Target, the DUF2089 domain-containing protein from Clostridium luticellarii: MGLVAADFEMSKFEYLTKDQLKFIEVFLKNRGNIKDVEKELGISYPTVRSKLDEVIAALGYNVSQSSKVDKKKIVDMLDRGEITADQAIKMMNE

Starting design, a 77-residue minibinder: SDDDADLSEDELEERFDFGLLYILGFTALQYREGLRRLRRRGASEEDERALREEFARMFSAGLSRLLADYVAARRAS

The two are predicted to dock like this:
């Protein structure tokens, strides 16, 4: 059901921490320019990368090294026409 | 093949991850602000549900675009 899925997925956006929200705001303000994010937050590139991964994971999208294999498989299936874009999105959201 | 053809696998993955955060981050901030405004006005559960559905559609459309761009970049590399 679209309503149930929308409620479940969107609730994760409600519960981001204050620090995660600030990171997102800085990331968007700087248009994703990592050097400018580093400068504004006073942190290193590996720390920026770690915070990015944490936010994406908190929102239910896995970007870890082990999930790279799953993402590649999903994208390959999409490219071959075996699944739709909507199906690919659902498969990436666990 | 253009600039996309020069991207390594790691660069393609980074590009996708940053694009994903961009779409997720925009959605998160706008949805939370919209929800805050609805709740301040005492809006109904139906109004909150409509907001969630609107943002779910917007997010889905953005992610579909990101996936299409990623597939195209992979084919070019």
């Amino acid at each position: 059901m679209g309503l149930v899925a929308a409620d479940f997925e969107m609730s994760k956006f409600e519960y981001l921490t204050k620090d995660q929200l600030k990171f997102i705001e800085v990331f968007l303000k700087n248009r994703g320019n990592i050097k400018d994010v580093e400068k504004e937050l006073g942190i290193s590139y590996p720390t920026v990368r770690s915070k990015l991964d944490e936010v994406i994971a908190a929102l239910g999208y896995n970007v870890s090294q082990s999930s790279k294999v799953d993402k590649k498989k999903i994208v390959d299936m999409l490219d071959r026409g075996e699944i739709t874009a909507d199906q690919a999105i659902k498969m990436m959201n666990e | 093949s253009d600039d996309d053809a020069d991207l390594s696998e790691d660069e393609l993955e980074e590009r996708f991850d940053f694009g994903l955060l961009y779409i997720l981050g925009f959605t998160a901030l706008q949805y939370r602000e919209g929800l805050r405004r609805l709740r301040r006005r005492g809006a109904s559960e139906e109004d909150e549900r409509a907001l969630r559905e609107e943002f779910a559609r917007m997010f889905s459309a953005g992610l579909s675009r990101l996936l299409a761009d990623y597939v195209a970049a992979r084919r070019a590399s």

The site is mostly helical. The binder's first helix lies across a hydrophobic patch that includes target Phe13, Phe23, Phe27, Leu52 and Ile56, with target Arg49 and Lys71 nearby. Its second helix reaches from target Ala6 and Met10 to Val75, Asp79 and Ile89. All structures and outcomes here are computed, and none is measured. Each design is compared with its parent, the best one up to that point.

The predicted verdict on Ser60→Gln in the binder is weaker binding. Ser60, in the second helix, only grazes target Asp86 and Ile89, and the longer glutamine finds no steady partner. Binder Arg32 and Arg74 also lose their packing on target Phe13 and Val75, respectively, which may contribute. The parent stays.

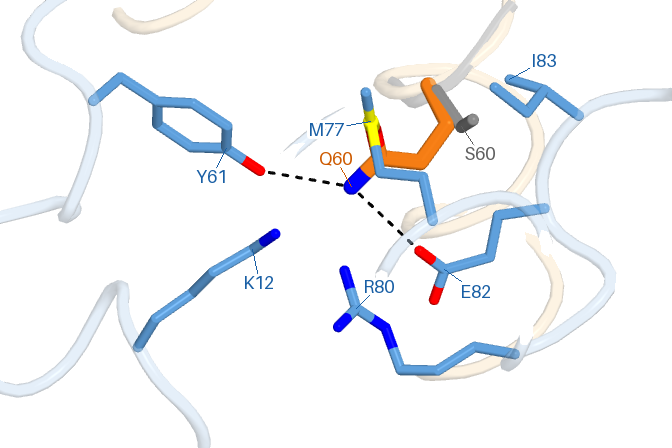
Ser60→Gln near target Tyr61, Met77 and Ile83, with the old binder laid onto the new pose; in close-ups the old side chain is gray, the new one orange and target residues blue. Throughout, dashed lines are the polar contacts of just the one model drawn; a bond that most other predictions lack is treated as absent in the text.

With Tyr31→Gly, the binder is predicted to grip the target less well. Tyr31 rests on target Met10 and Phe13 from the first helix, and the variant has no reliable pose. Glycine removes the ring and tends to destabilize helices, so either effect could be responsible. Tyrosine is kept.

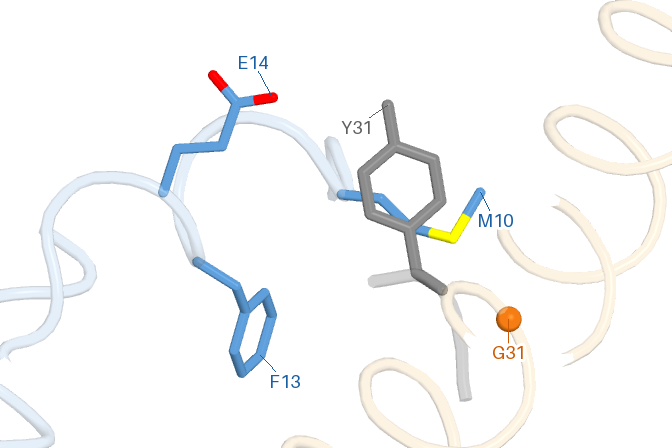
Tyr31→Gly beside target Met10, Phe13 and Glu14.

Leu21→Asp makes the binder a far weaker partner in the prediction. Leu21 sits in the hydrophobic patch, among target Phe23, Phe27, Leu52, Val55 and Ile56. The aspartate version cannot be placed with confidence, probably because burying a carboxylate there costs its hydration and offers nothing in return. It is dropped.

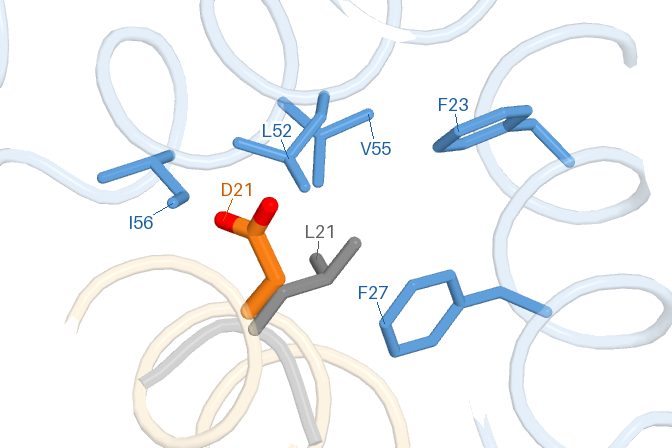
Leu21→Asp laid onto the parent's pose, among target Phe23, Phe27, Leu52, Val55 and Ile56.

Set against the parent, Glu14→Asp/Ala56→Val/Tyr70→Phe ranks lower for predicted binding and is discarded. In the parent, binder Glu14 hydrogen-bonds to target Tyr45, while Ala56 and Tyr70 touch target Ala6 and Val75. A branched valine might crowd the space around position 56, but with an uncertain pose and simultaneous mutations, the cause stays open.

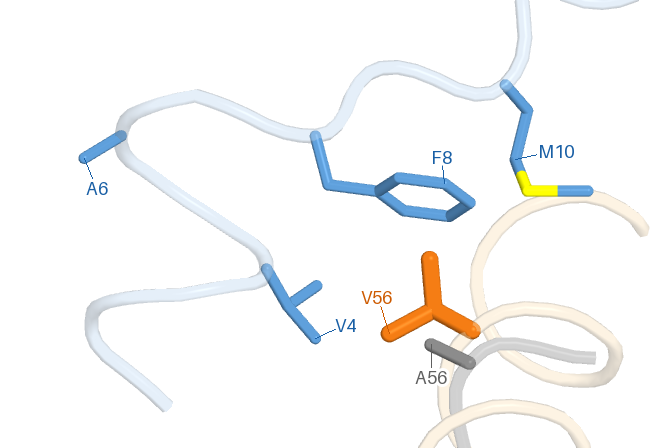
Ala56→Val near target Val4, Ala6, Phe8 and Met10.

For Ala28→Val/Phe59→Leu, the verdict is much stronger predicted binding. Ala28 touches only target Phe13, whereas valine also reaches target Leu16, Ile24 and Leu59. On the second helix, binder position 59 trades target Glu9 and Tyr61 for Phe13. Both helices now close around that ring, which plausibly outweighs a few contacts lost elsewhere, including binder Phe18 on target Phe27. Neither mutation is tested alone, so they share the credit. This becomes the parent.

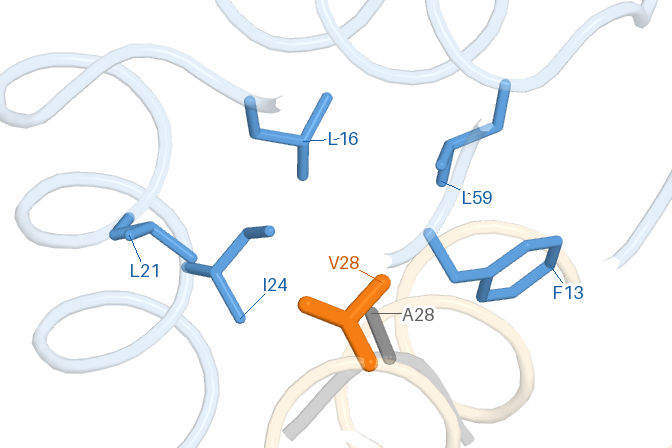
Ala28→Val with target Phe13, Leu16, Leu21, Ile24 and Leu59.

With Arg75→His, the modelled grip is about the same. Near the binder's C-terminus, Arg75 forms a salt bridge with target Asp79 and hydrogen-bonds to its backbone. Histidine gives up the salt bridge but still hydrogen-bonds to that residue, suggesting that a polar contact is enough at this edge. The parent keeps arginine.

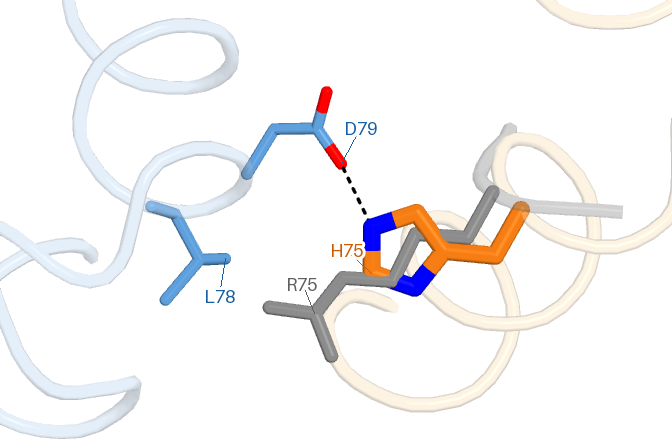
Arg75→His beside target Leu78 and Asp79.

Asp17→Trp/Leu20→Ile leaves the binder far less potent in predicted binding. Binder Asp17 pairs with both Arg49 and Lys71 of the target, and Leu20 leans on target Ile56. The variant has no dependable pose. Putting a bulky neutral ring between positive charges is the likelier problem, although the branched isoleucine cannot be cleared. Neither is kept.

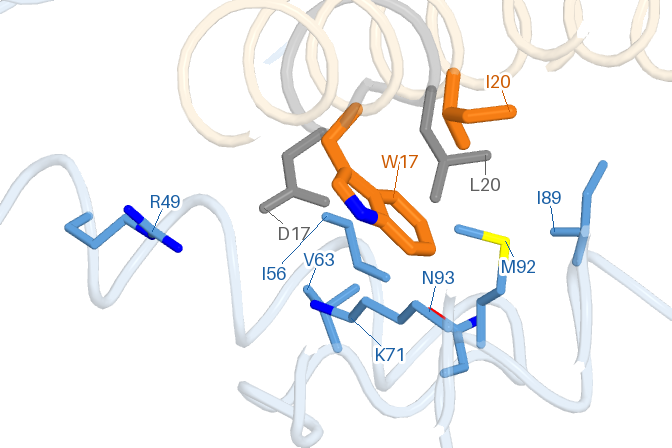
Asp17→Trp/Leu20→Ile near target Arg49, Ile56, Lys71 and Met92.

Compared with the parent, Asp17→Glu ranks about level for computed binding. Glutamate holds the salt bridge to target Arg49, loses the one to Lys71, and comes close to the like-charged target Asp53. Meanwhile, binder Phe18 gains packing on that same arginine. Either acid seems workable, and aspartate stays.

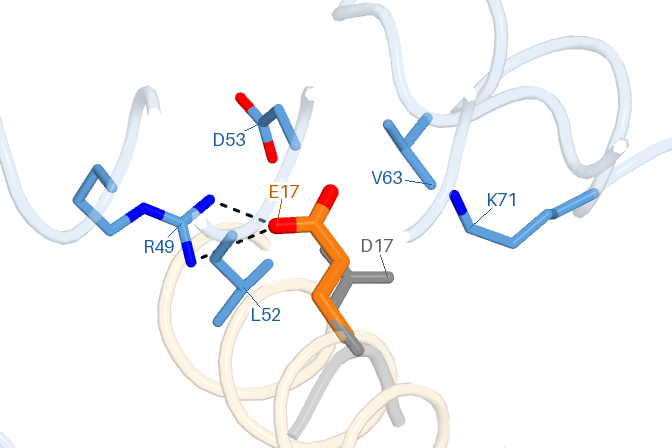
Asp17→Glu among target Arg49, Asp53 and Lys71.

The call on Leu21→Val/Arg32→Lys/Arg74→Met is a large drop in predicted binding. In the parent, Leu21 fills the hydrophobic patch, Arg32 hydrogen-bonds to the backbone of target Glu14, and Arg74 sits close to the like-charged target Lys72. Valine may be too short for the patch, and lysine may not reproduce arginine's hold on the backbone. No trustworthy pose emerges to check either idea, and the set is dropped.

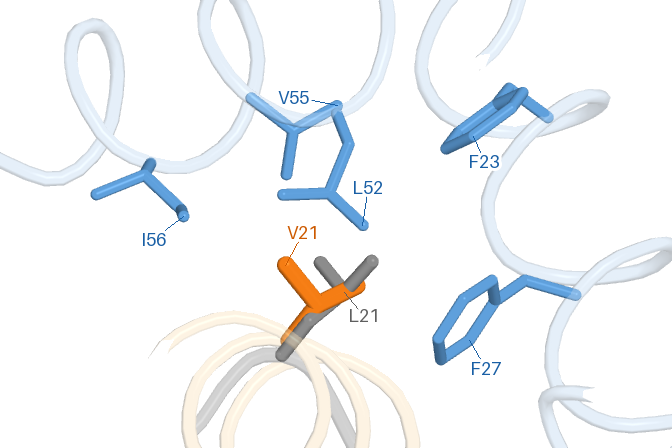
Leu21→Val with target Phe23, Phe27, Leu52, Val55 and Ile56.

With Glu9→Tyr/Gly25→Ile, the binder is expected to hold the target far less well. Tyrosine cannot make Glu9's salt bridge to target Lys72. Gly25 just brushes target Ile24 and Leu28, but a glycine with little contact may be what lets a helix approach closely, so isoleucine could be an obstruction. That remains a guess, since the pose is uncertain. The parent stands.

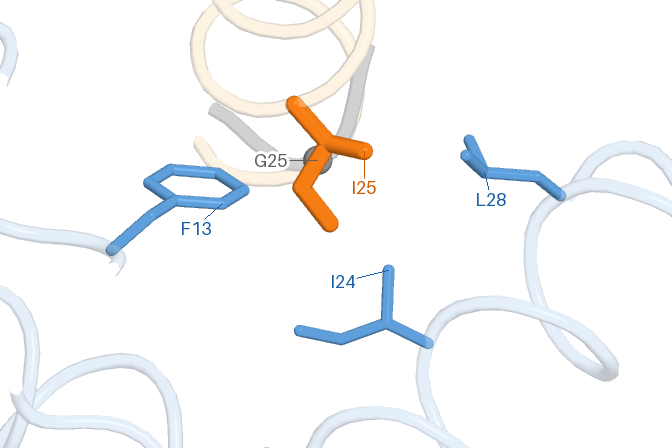
Gly25→Ile facing target Phe13, Ile24 and Leu28.

Leu20→Lys/Thr27→His/Arg74→Phe makes modelled binding much weaker. Lys20 swaps packing on target Ile56 for a hydrogen bond to target Asn93, and His27 hardly reaches the target Phe13 that threonine rests on. Phe74 removes a charge repulsion and packs on target Lys72 and Val75. However, binder Glu9 and Asp17 lose their salt bridges to target Lys72 and Lys71. The scattered gains apparently fail to make up for the losses along the first helix, and nothing carries forward.

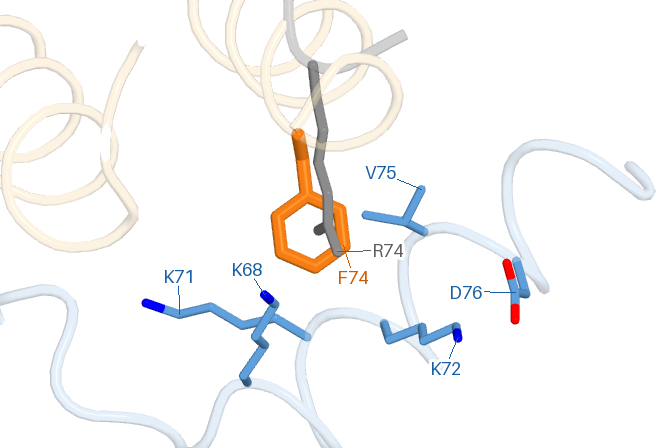
Arg74→Phe near target Lys71, Lys72, Val75 and Asp76.

Measured against the parent in the predictions, Glu9→Arg/Phe16→Tyr/Leu21→His ranks far lower and is set aside. Arginine reverses the charge that pairs with target Lys72, tyrosine adds a hydroxyl to the ring lying on target Lys71 and Met92, and histidine brings polarity into the hydrophobic patch. Any of these could hurt, and the model settles on no clear pose.

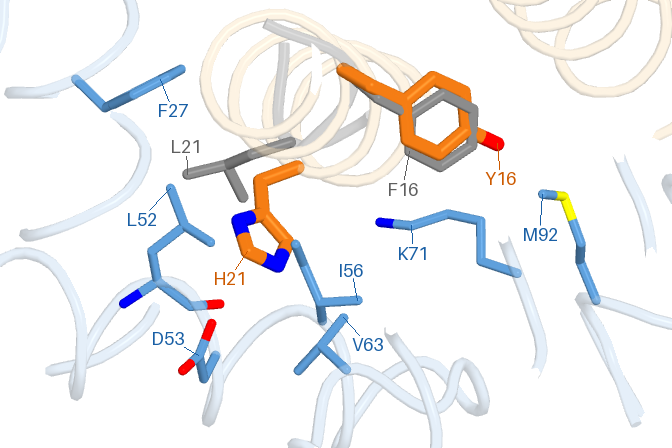
Leu21→His and Phe16→Tyr laid onto the parent's pose, near target Phe27, Leu52, Ile56, Lys71 and Met92.

The verdict on Ser60→Gln, now in the Val28/Leu59 background, is improved predicted binding. Where serine only skims target Ile89, glutamine packs against it and hydrogen-bonds to target Asp86. Binder Arg74 also regains target Val75. The same mutation hurts in the starting design, so the changes at 28 and 59 may seat the second helix in a way that lets the amide reach a partner. This is the new parent.

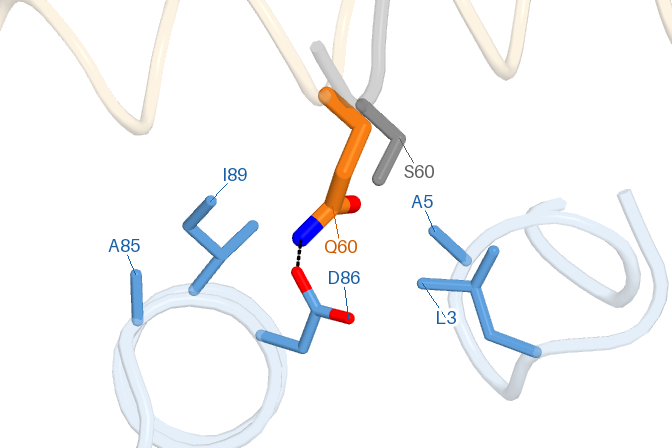
Ser60→Gln beside target Ala85, Asp86 and Ile89.

With Glu14→Asp alone, the predicted grip is essentially unchanged. The shorter acid keeps the hydrogen bond to target Tyr45 and adds a salt bridge to target Arg49, for no net benefit. This hints that Ala56→Val or Tyr70→Phe is behind the earlier triple mutant's decline, though the parent differs. Glutamate is retained.

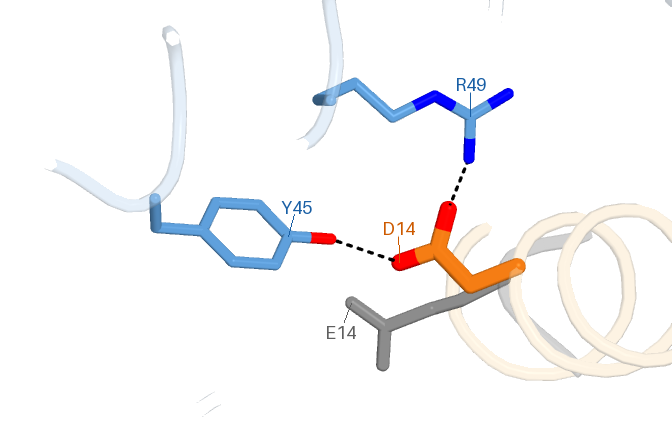
Glu14→Asp with target Tyr45 and Arg49.

Leu20→Val/Leu24→Phe/Leu67→Gln leaves the binder much less potent in computed binding. Val20 moves from target Ile56 to Tyr61, and Phe24 keeps target Leu59 and Tyr61 but loses Phe13 and Ile56. Gln67 gives up target Leu78 and Ile89 while gaining hydrogen bonds to target Asn93 and the Met92 backbone. Those bonds are probably poor compensation for lost hydrophobic packing on both helices. The parent is unchanged.

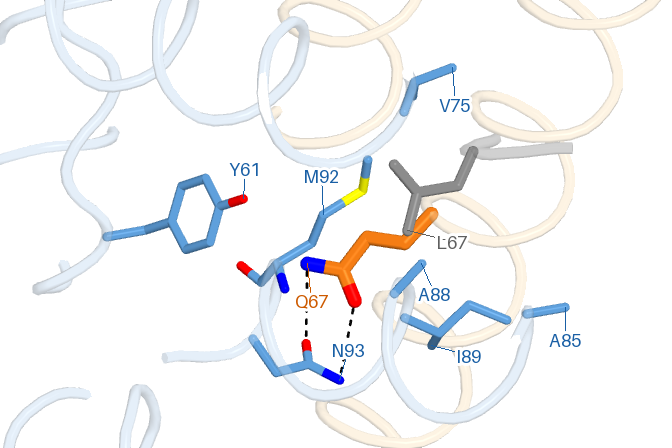
Leu67→Gln near target Ile89, Met92 and Asn93.

Benchmarked against the parent, Leu20→Phe/Leu21→Phe/Glu48→Leu ranks higher for predicted binding and replaces it. Phe21 keeps all of leucine's partners in the patch and adds target Ile24. Phe20 leaves target Ile56 for the loop residues Tyr61 and Val63. Binder Phe18 also gains target Tyr45, and Ser64 hydrogen-bonds to target Asp86. Position 48 has no steady target contact before or after, so fuller packing by the rings is the natural explanation, although no mutation is isolated.

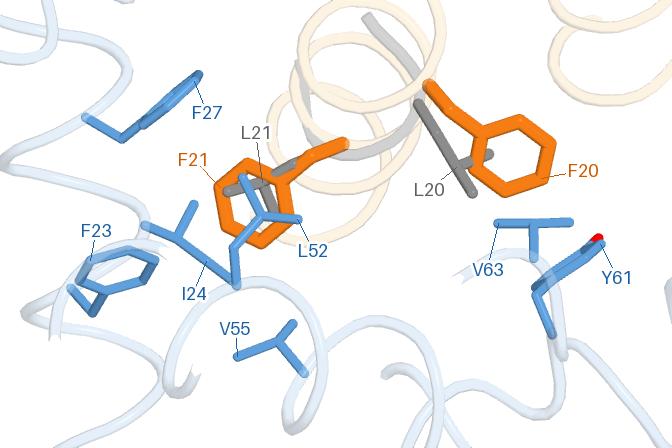
Leu21→Phe and Leu20→Phe with target Phe23, Ile24, Phe27, Leu52, Tyr61 and Val63.

For Leu29→Ile, predicted binding holds steady. Leucine spreads over target Ile24, Glu25 and Leu28, while isoleucine touches only Ile24. The lost contacts seem to matter little, and the parent keeps leucine.

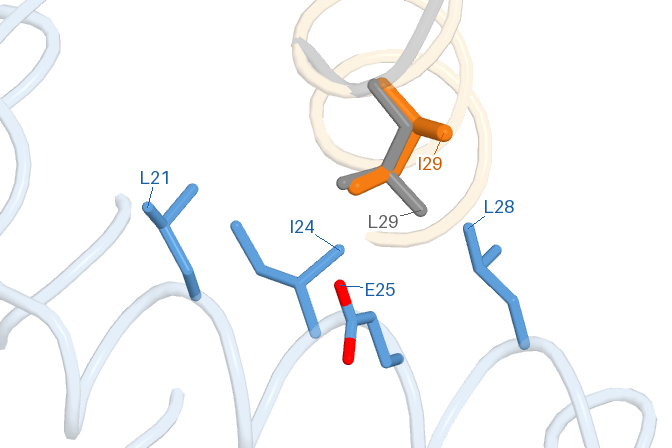
Leu29→Ile beside target Leu21, Ile24, Glu25 and Leu28.

The best design overall carries Leu20→Phe/Leu21→Phe/Ala28→Val/Glu48→Leu/Phe59→Leu/Ser60→Gln. It is predicted to bind far better than the start, with a confidently modelled interface.

Its sequence: SDDDADLSEDELEERFDFGFFYILGFTVLQYREGLRRLRRRGASEEDLRALREEFARMLQAGLSRLLADYVAARRAS

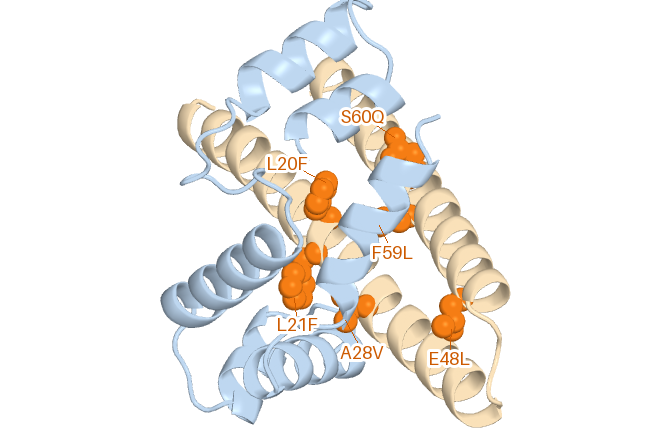
The final complex, with the target pale blue, the binder pale orange and side chains that differ from the start as orange spheres.

For this target, the predictions favor a well-filled hydrophobic center. Binder position 21 wants a large nonpolar side chain, leucine or phenylalanine, against target Phe23, Phe27 and Leu52. The best design pairs Phe21 with Phe20 on the target's Tyr61 loop. Around target Phe13, the favored arrangement is binder Val28 with Leu59, supported by Leu24, Thr27 and Tyr31. On the second helix, it is Leu67 against target Leu78 and Ile89, plus Gln60 toward target Asp86, provided Val28 and Leu59 are present.

The polar rim looks more forgiving. Either acid serves at binder positions 14 and 17, facing target Tyr45 and Arg49, and arginine or histidine serves at 75. The clearest things to avoid are aspartate at 21 and glycine at 31. On weaker evidence from combined mutations, the predictions also disfavor a small or polar residue at 21, bulk at 25, removing the acids at 9 and 17, and trading hydrophobic packing for hydrogen bonds at 20 or 67.